Designing a minibinder against SFRICE_004315

Our target was SFRICE_004315, a protein from the Noctuidae family of moths, and the sequence used here may be just one of its domains. The site combined nonpolar and aromatic side chains from its helices with part of a sheet and the neighboring loops.

Target sequence: MNLTGSFNVVVTRLDICHGPKRNDCTNIHATIKNNVSLDVDVVVTENMSPNKAKVFAISNGNEMMRLQLSKPCENLFVNPILTNLVNLTKNCIVKKGHYKFSLNYEEILRAYYGGLHLYGLYTFKSILYGDQCNFSCTIIEVQISRT

The binder was a helical miniprotein of 89 residues.

Starting design: GESALEEAKKFIKKVAKKVADRLEKSGKFSKKEAEKIAKRVQKIAEEEVEEVAEENGLDSQQLLQAAFIVSLYLIIILDALIQRSRDSS

Modelled complex:
Amino acid sequence: MNLTGSFNVVVTRLDICHGPKRNDCTNIHATIKNNVSLDVDVVVTENMSPNKAKVFAISNGNEMMRLQLSKPCENLFVNPILTNLVNLTKNCIVKKGHYKFSLNYEEILRAYYGGLHLYGLYTFKSILYGDQCNFSCTIIEVQISRT
Amino acid sequence: GESALEEAKKFIKKVAKKVADRLEKSGKFSKKEAEKIAKRVQKIAEEEVEEVAEENGLDSQQLLQAAFIVSLYLIIILDALIQRSRDSS
């Protein structure tokens, strides 16, 4: 499939969902800015180990795949990311604290995909949790369309 | 089939080259460091697509779409690290 031409990016959905555990060890606030980016604010209220993850990806209303990122603390890609964004220790513990970051989907698509993007509606449900409590459950939807 | 998975891997390789370029342009990484990180991203993305393809029986268009989705997810995370590094320095 060859995609060339102009595109628009819109973050169409941002939901904080309920994870698989009864209790949460975080408070997450996130907002959509300028229809293309997210500002994310994570307050970790209790030290916890986010040792389980599930990611579901949906394209154009159909479930395309289920990413099994079991044991995210042992995943060579995911561990360094958690360490840098939310202060994960080498014992797979996220410390209490206040963590903020931003994601600009338009910049990401232009920087990494210019000319390689696929038009469509893409939904990511990302669930990260531990034995006793939830870390995060988010649903983010991005539409990539012709101009 | 086998050519569909290879097409998806070629897509991931193209994205990985852009990762290396962006890391180098950020001013935080040498060319050698940027290429090493990009190769790690490429390897991880290829392994995830292979696993998803094996478990789900995807056709060629679905494999290309999976490669796009997996790489986009990984790149969103990586770009947040690049932005945080710039902001904290």
């Amino acid at each position: 499939m060859n995609l060339t031409g102009s595109f628009n990016v819109v973050v169409t959905r941002l939901d904080i969902c309920h994870g698989p555990k009864r209790n949460d060890c975080t408070n997450i606030h996130a907002t959509i800015k300028n229809n293309v980016s997210l500002d994310v604010d994570v307050v970790v209220t209790e030290n916890m180990s986010p040792n389980k993850a599930k990611v579901f990806a949906i394209s154009n209303g159909n479930e395309m795949m289920r990413l099994q990122l079991s044991k995210p603390c042992e995943n060579l890609f995911v561990n360094p990311i958690l360490t840098n964004l939310v202060n994960l220790t080498k014992n797979c513990i996220v410390k209490k604290g206040h963590y903020k970051f931003s994601l600009n989907y338009e910049e990401i698509l232009r920087a990494y995909y210019g000319g390689l993007h696929l038009y469509g509606l893409y939904t990511f449900k990302s669930i990260l949790y531990g034995d006793q409590c939830n870390f995060s459950c988010t649903i983010i939807e991005v539409q990539i369309s012709r101009t | 089939g086998e050519s569909a998975l290879e097409e998806a891997k070629k897509f991931i390789k193209k994205v990985a080259k852009k990762v290396a370029d962006r890391l180098e342009k950020s001013g935080k990484f040498s060319k050698k460091e940027a290429e090493k990180i990009a190769k790690r991203v490429q390897k991880i993305a290829e392994e995830e697509v292979e696993e998803v393809a094996e478990e789900n029986g995807l056709d060629s268009q679905q494999l290309l779409q999976a490669a796009f989705i997996v790489s986009l997810y990984l790149i969103i995370i990586l770009d947040a690290l690049i932005q945080r590094s710039r902001d904290s320095s």

Nothing here was tested in the laboratory: every structure and every effect was a model's prediction.

In the starting complex, the binder's third helix ran along the site, from target S59 and Y122 at one end to target N84 and L85 at the other. Its first helix lay against target Y112, Y113 and L116, and its second against target F77 and M65. A script chose the substitutions, and each design was compared with the best so far, which we will call the baseline. Substitutions always refer to binder positions.

1. We began with Q65L, in the third helix. The original glutamine formed a hydrogen bond with target S59 and rested against Y122. Predicted affinity decreased, and the starting design remained the baseline. The model could not place this variant on the target with confidence, so there were no new contacts to interpret. Leucine cannot form side-chain hydrogen bonds, which may have mattered beside these hydroxyl-bearing residues.

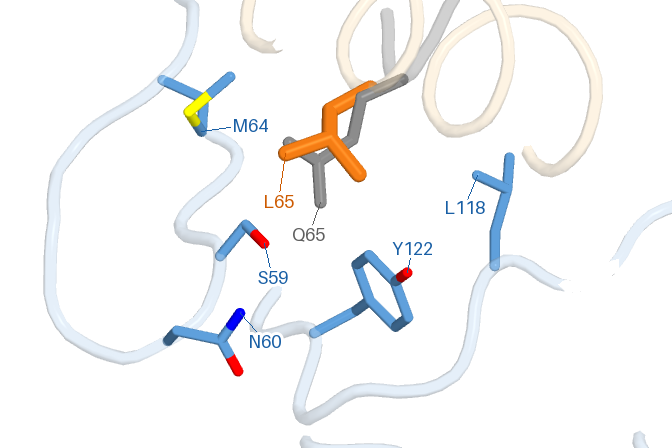
Q65L beside target S59, N60, M64, L118 and Y122, with the old side chain in gray, the new one in orange and target residues in blue. In every panel, a dashed line is a polar contact in that particular model; the text follows the consensus of the predictions, so the two can differ.

2. Toward the other end of that helix came L81V, at a leucine that touched target I81 and N84. This was predicted to strengthen binding greatly, and it became the new baseline. Valine kept those partners and added target L85. Elsewhere, binder Q65 gained a hydrogen bond to target Y122, binder I69 reached target I58, and binder L78 met target F77. Gains spread so far along the helix suggested that the shorter side chain let it settle more closely into the site. All later designs carried L81V.

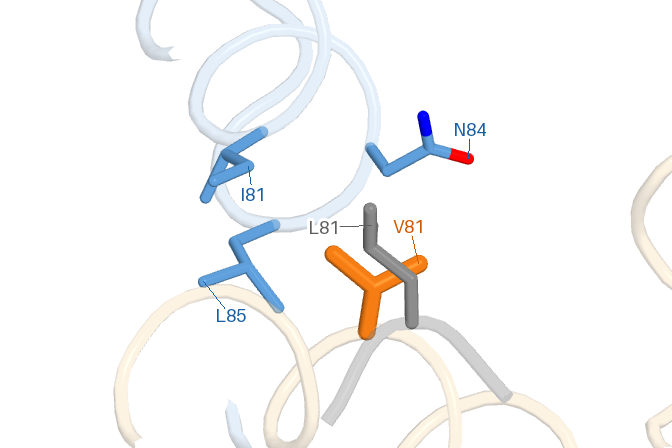
L81V with target I81, N84 and L85.

3. V52G removed a side chain from the second helix, where valine lay against target M65. The design scored below the baseline. Glycine only grazed the methionine, and the hydrogen bond between binder Q65 and target Y122 disappeared. The likely costs were a small hydrophobic contact and some helix stability, since glycine makes a backbone more flexible.

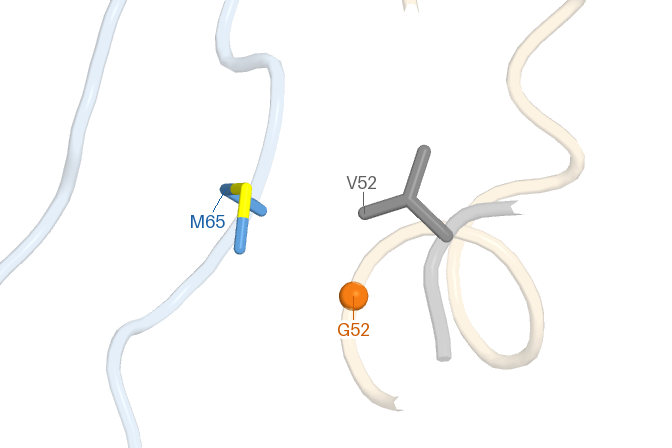
V52G next to target M65.

4. With F68I we returned to the third helix. The phenylalanine sat among target L109, Y113, H117, L118, Y122 and I144. Predicted affinity fell sharply, and no reliable bound arrangement emerged. Isoleucine is also hydrophobic, but it is shorter and branches close to the backbone, so it probably could not fill the space that the flat ring had occupied.

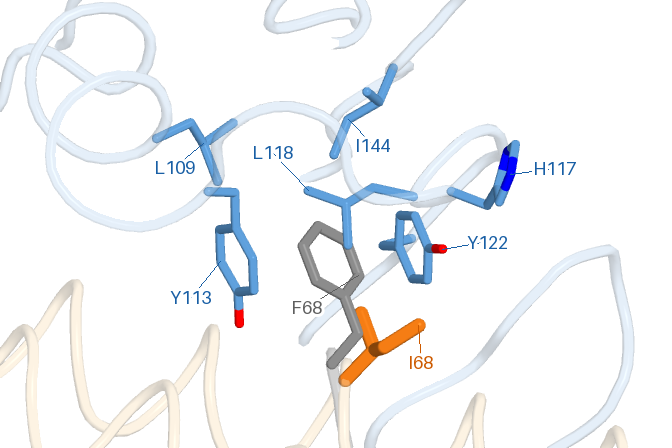
F68I among target L109, Y113, H117, L118, Y122 and I144.

5. L64E placed a negative charge early in the third helix, where leucine touched target L118. This was expected to hurt binding badly. Glutamate found no lasting partner on the target. Binder Q65 also lost its contacts with target L118 and Y122, and binder R40 left target F77. A side chain that prefers water was presumably a poor replacement for one that covered a nonpolar patch.

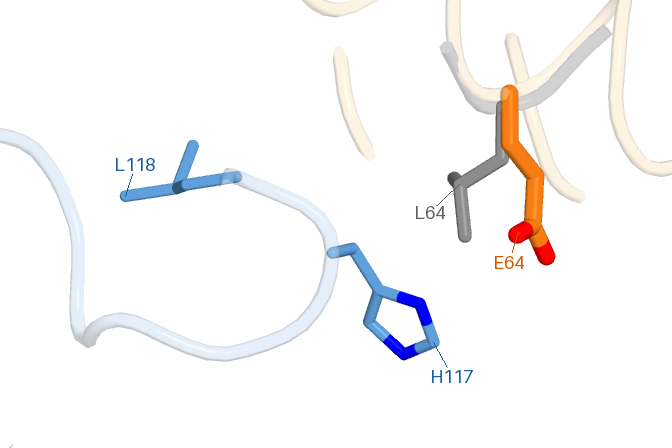
L64E near target H117 and L118.

6. L74I exchanged one isomer for another in the middle of the third helix, at a leucine that contacted target F77. The result scored far below the baseline. Isoleucine still reached F77, and binder L72 and I75 gained contacts with target L109 and I108, respectively. However, binder F11 lost target L116, and the hydrogen bonds from binder R40 to the target L76 backbone and from binder Q65 to target Y122 were gone. Moving the branch toward the backbone may have shifted how the helices fitted together.

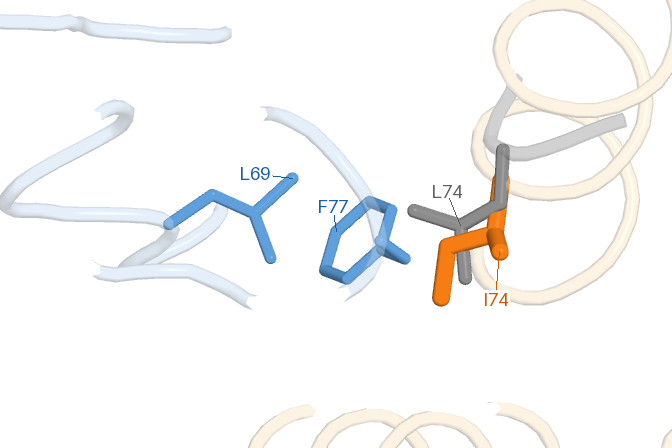
L74I with target L69 and F77.

7. K28Y changed a binder loop, where lysine donated a hydrogen bond to target N84. The substitution was predicted to weaken binding substantially. Tyrosine made no consistent contact with the target, while binder I37 and R40 came away from target F77 and binder Q65 from target L118. A flexible lysine could plausibly reach the asparagine in a way that a rigid ring could not.

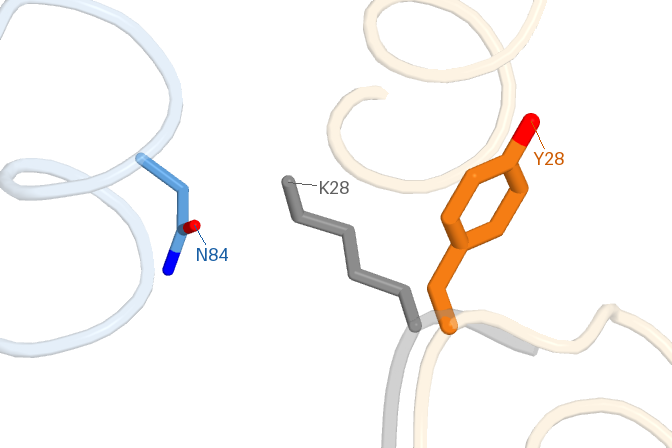
K28Y beside target N84.

8. R84Y lay near the end of the third helix. This arginine formed hydrogen bonds with the backbone of target N84 and L85 and leaned on the L85 side chain. Predicted affinity dropped steeply. Tyrosine kept the nonpolar contact with L85, reached target F101 and S102, and bonded to the S102 backbone. But the arginine's hydrogen bonds were lost, as were those from binder R22 to target Y112 and from binder R40 to target L76. Arginine suits backbone carbonyls well, and the ring's new contacts apparently did not make up for losing it.

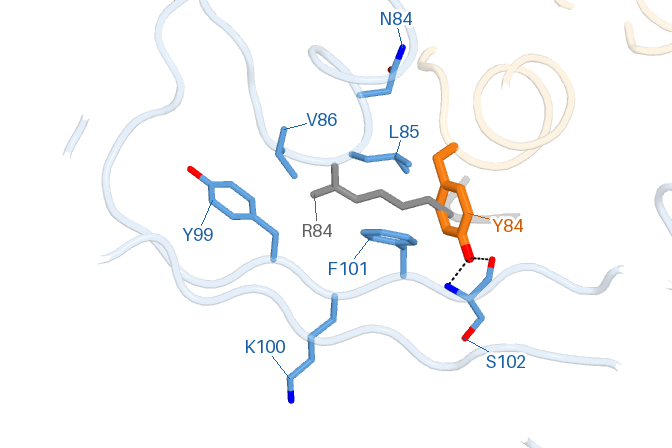
R84Y with nearby target residues, including N84, L85, F101 and S102.

9. In the first helix, K18I replaced a lysine that lay against target Y112. The design came out far below the baseline. Isoleucine still touched Y112, and binder I75 gained target I108, but binder F11 lost target L116, and binder R40 and Q65 lost their hydrogen bonds to target L76 and Y122. The local contacts did not explain so large a change. Perhaps lysine was better able to cover the ring while keeping its tip in water.

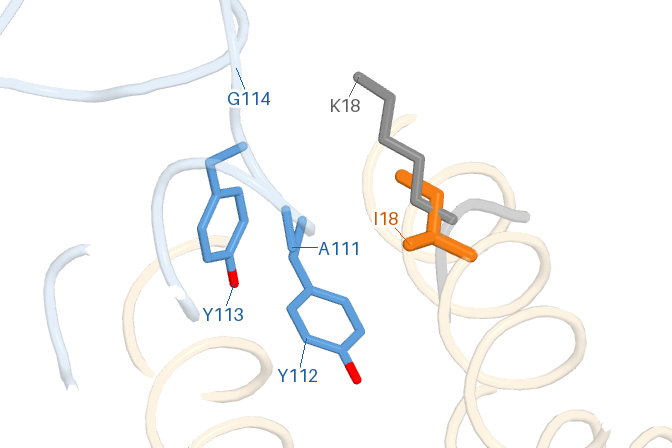
K18I alongside target A111, Y112, Y113 and G114.

10. L72W put a larger side chain at the center of the third helix. Leucine contacted target Y113 and F124, and its backbone took part in a hydrogen bond with Y113. The change was expected to hurt binding considerably. Tryptophan reached widely, to target Y105, L109, Y122, F124, V142 and I144, but it gave up Y113. Binder R22 also lost target A111, and binder R40 lost both target F77 and its bond to L76. The bulky ring probably found room only by displacing the binder, so touching more of the target did not mean fitting it better.

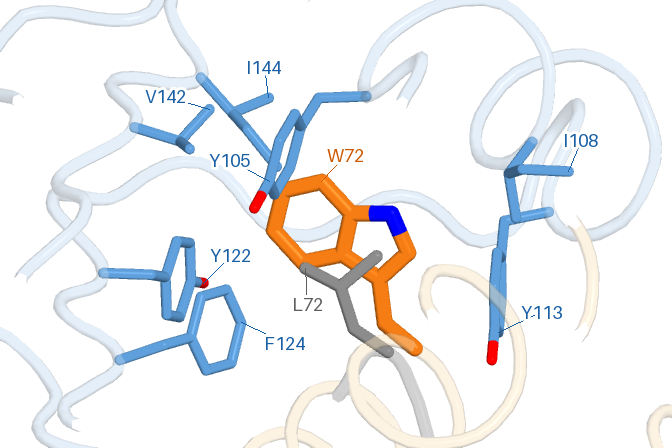
L72W among target Y105, I108, Y113, Y122, F124, V142 and I144.

11. L64N revisited the leucine beside target L118, this time with an uncharged polar residue. Here predicted affinity decreased markedly. Like glutamate, asparagine did not hold on to the target. Binder Q65 lost target L118, binder F68 lost target H117, and binder R40 lost its bond to target L76, although binder L72 gained target L109. With charged and neutral replacements both faring poorly, the simplest reading was that this position needed a hydrophobic side chain.

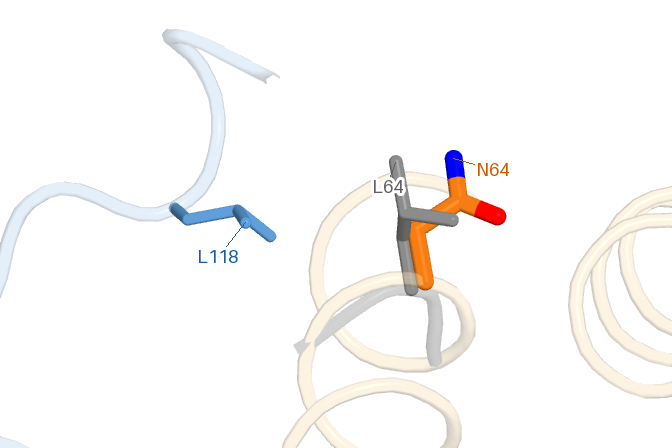
L64N next to target L118.

12. L74E introduced a carboxylate in place of the leucine touching target F77. Binding was predicted to be much weaker. Glutamate remained against F77, but binder I37 and R40 both lost that ring, and R40 lost its bond to the target L76 backbone. A charge likely disturbed the nonpolar cluster around F77. Taken with L74I, this suggested that both leucine's shape and its hydrophobicity mattered.

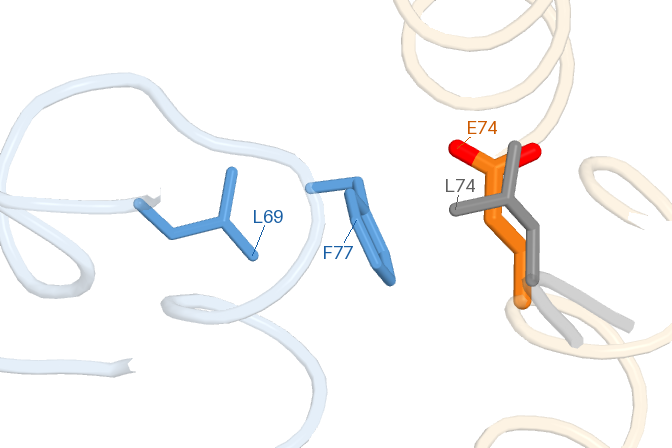
L74E with target L69 and F77.

13. R40Q altered the second helix, where arginine touched target L76 and F77 and bonded to the L76 backbone. Predicted affinity was essentially unchanged, and the baseline stayed. Glutamine lost the hydrogen bond but kept both neighbors and added target N75. Binder F29 and I37 gained target P80, and binder I44 gained target L67. In exchange, binder I37 left target F77, binder V52 left target M65, and binder E48 lost its bond to the target Q68 backbone. These changes seemed to balance, which cautioned against blaming earlier declines on the R40 hydrogen bond alone.

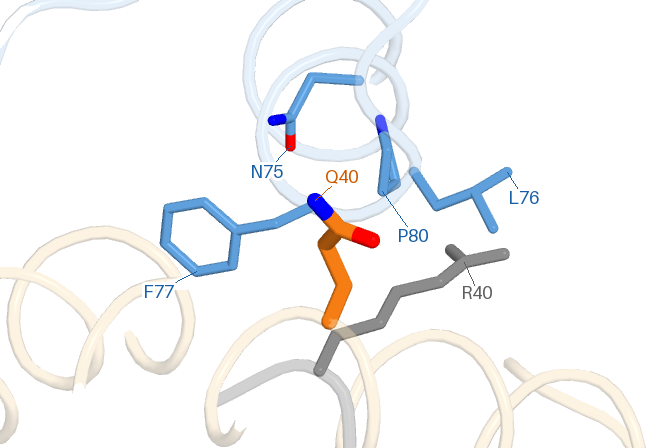
R40Q near target N75, L76, F77 and P80.

14. Y73F removed a hydroxyl from the third helix. The tyrosine lay among target V55, L67, L69, F124 and S126, with a hydrogen bond to S126. This design scored far below the baseline. Phenylalanine retained only target V55 and L69, and the hydrogen bonds from binder R40, E48 and Q65 to target L76, Q68 and Y122 vanished too. The hydroxyl probably held the ring in position by pairing with the serine in an otherwise nonpolar pocket.

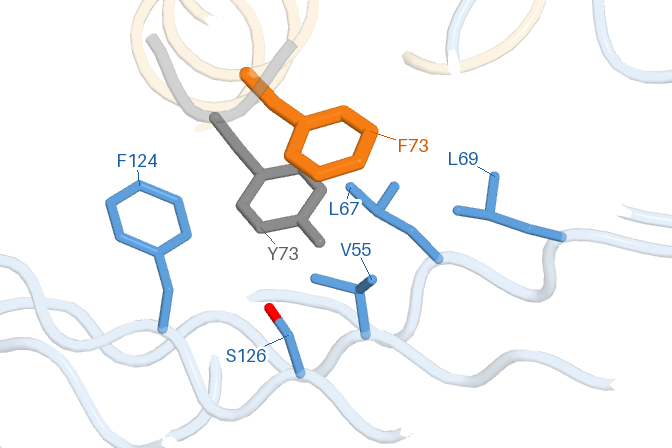
Y73F among target V55, L67, L69, F124 and S126.

15. V15Q concerned a valine in the first helix that rested on target Y113. A large decrease in affinity was predicted. The model settled on no trustworthy complex, so any explanation was tentative. A longer, polar glutamine may have fitted poorly where the first and third helices closed around that tyrosine.

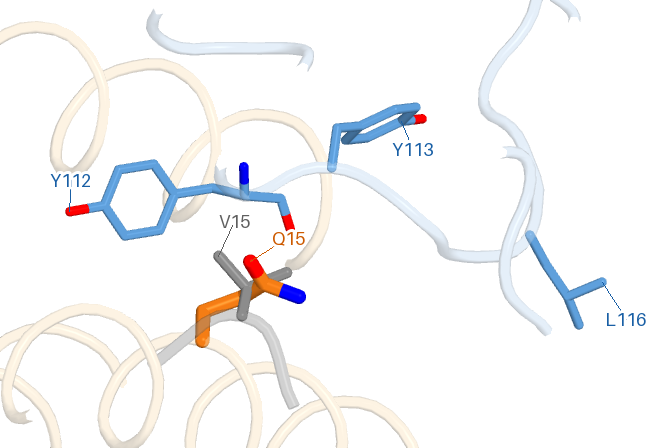
V15Q beside target Y112, Y113 and L116.

16. Y73L took both ring and hydroxyl from the tyrosine that bonded to target S126 and contacted V55, L67, L69 and F124. This was expected to hurt binding severely. Leucine touched only target F124. Binder F11 gained target L118 and binder I69 gained target M65, but binder I37, R40 and E48 lost target F77, L76 and L67, respectively. Neither replacement at position 73 could bond to the serine or matched tyrosine's reach, so hydrophobicity alone seemed insufficient.

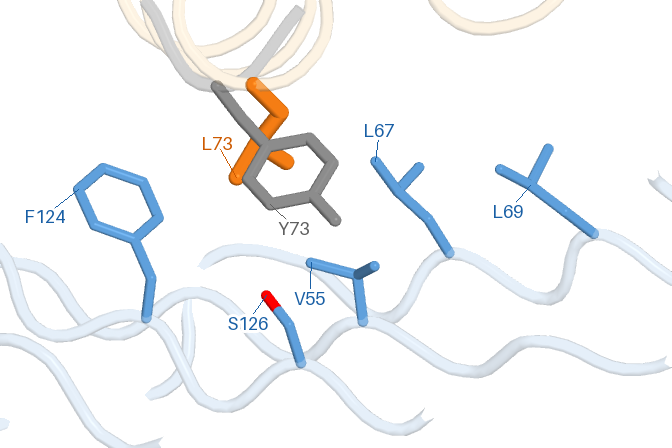
Y73L with target V55, L67, L69, F124 and S126.

17. I69L swapped isomers in the third helix, where isoleucine faced target A57, I58, S59, Y122 and F124. Predicted affinity increased, and this design became the baseline. Leucine kept all those partners except S59. Farther along, binder L74 gained target L69, while binder Q83 met target L103 and bonded to the target N104 backbone. Leucine generally suits helices better than isoleucine does, and its shape may have eased this helix against the sheet.

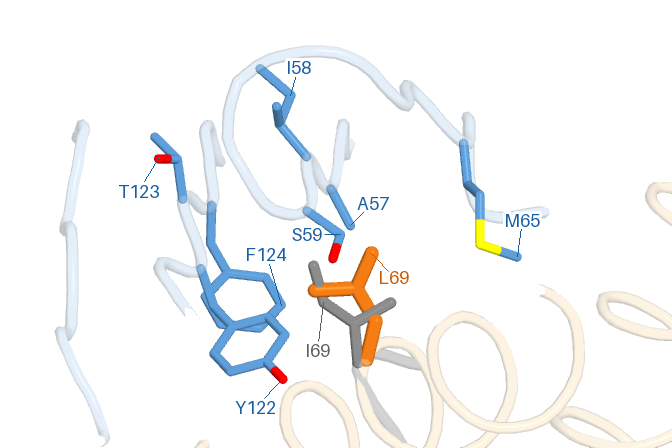
I69L against target A57, I58, S59, M65, Y122 and F124.

The best design overall was therefore L81V/I69L. It scored far above the starting design, and its interface was predicted with confidence.

Final design: GESALEEAKKFIKKVAKKVADRLEKSGKFSKKEAEKIAKRVQKIAEEEVEEVAEENGLDSQQLLQAAFLVSLYLIIILDAVIQRSRDSS

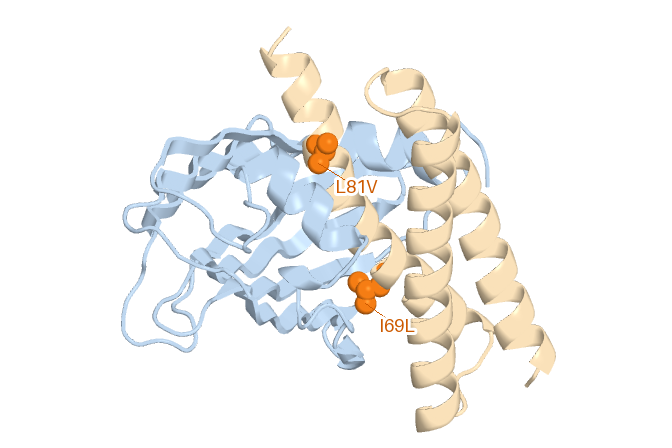
The final complex, with the target in pale blue, the binder in pale orange and the side chains at L81V/I69L as orange spheres.

So what did this target want from a binder? The predictions favored a closely fitted, largely hydrophobic third helix. That meant an aromatic F68 among target L109, Y113 and Y122, and Y73 with its hydroxyl on target S126. It meant leucine at 69 against the sheet, at 72 by target Y113 and F124, and at 74 by target F77, along with a compact valine at 81 by target I81 and L85. Around this core, they favored nonpolar side chains at binder 15, 52 and 64, and the original polar K18, K28, Q65 and R84, while position 40 accepted glutamine as well as arginine.

The changes to avoid, by these predictions, were polar groups at nonpolar contacts, loss of the ring at 68 or the hydroxyl at 73, and extra bulk at 72, 28 or 84. Even isomers had to be judged position by position, although at both 69 and 74 the predictions favored leucine over isoleucine.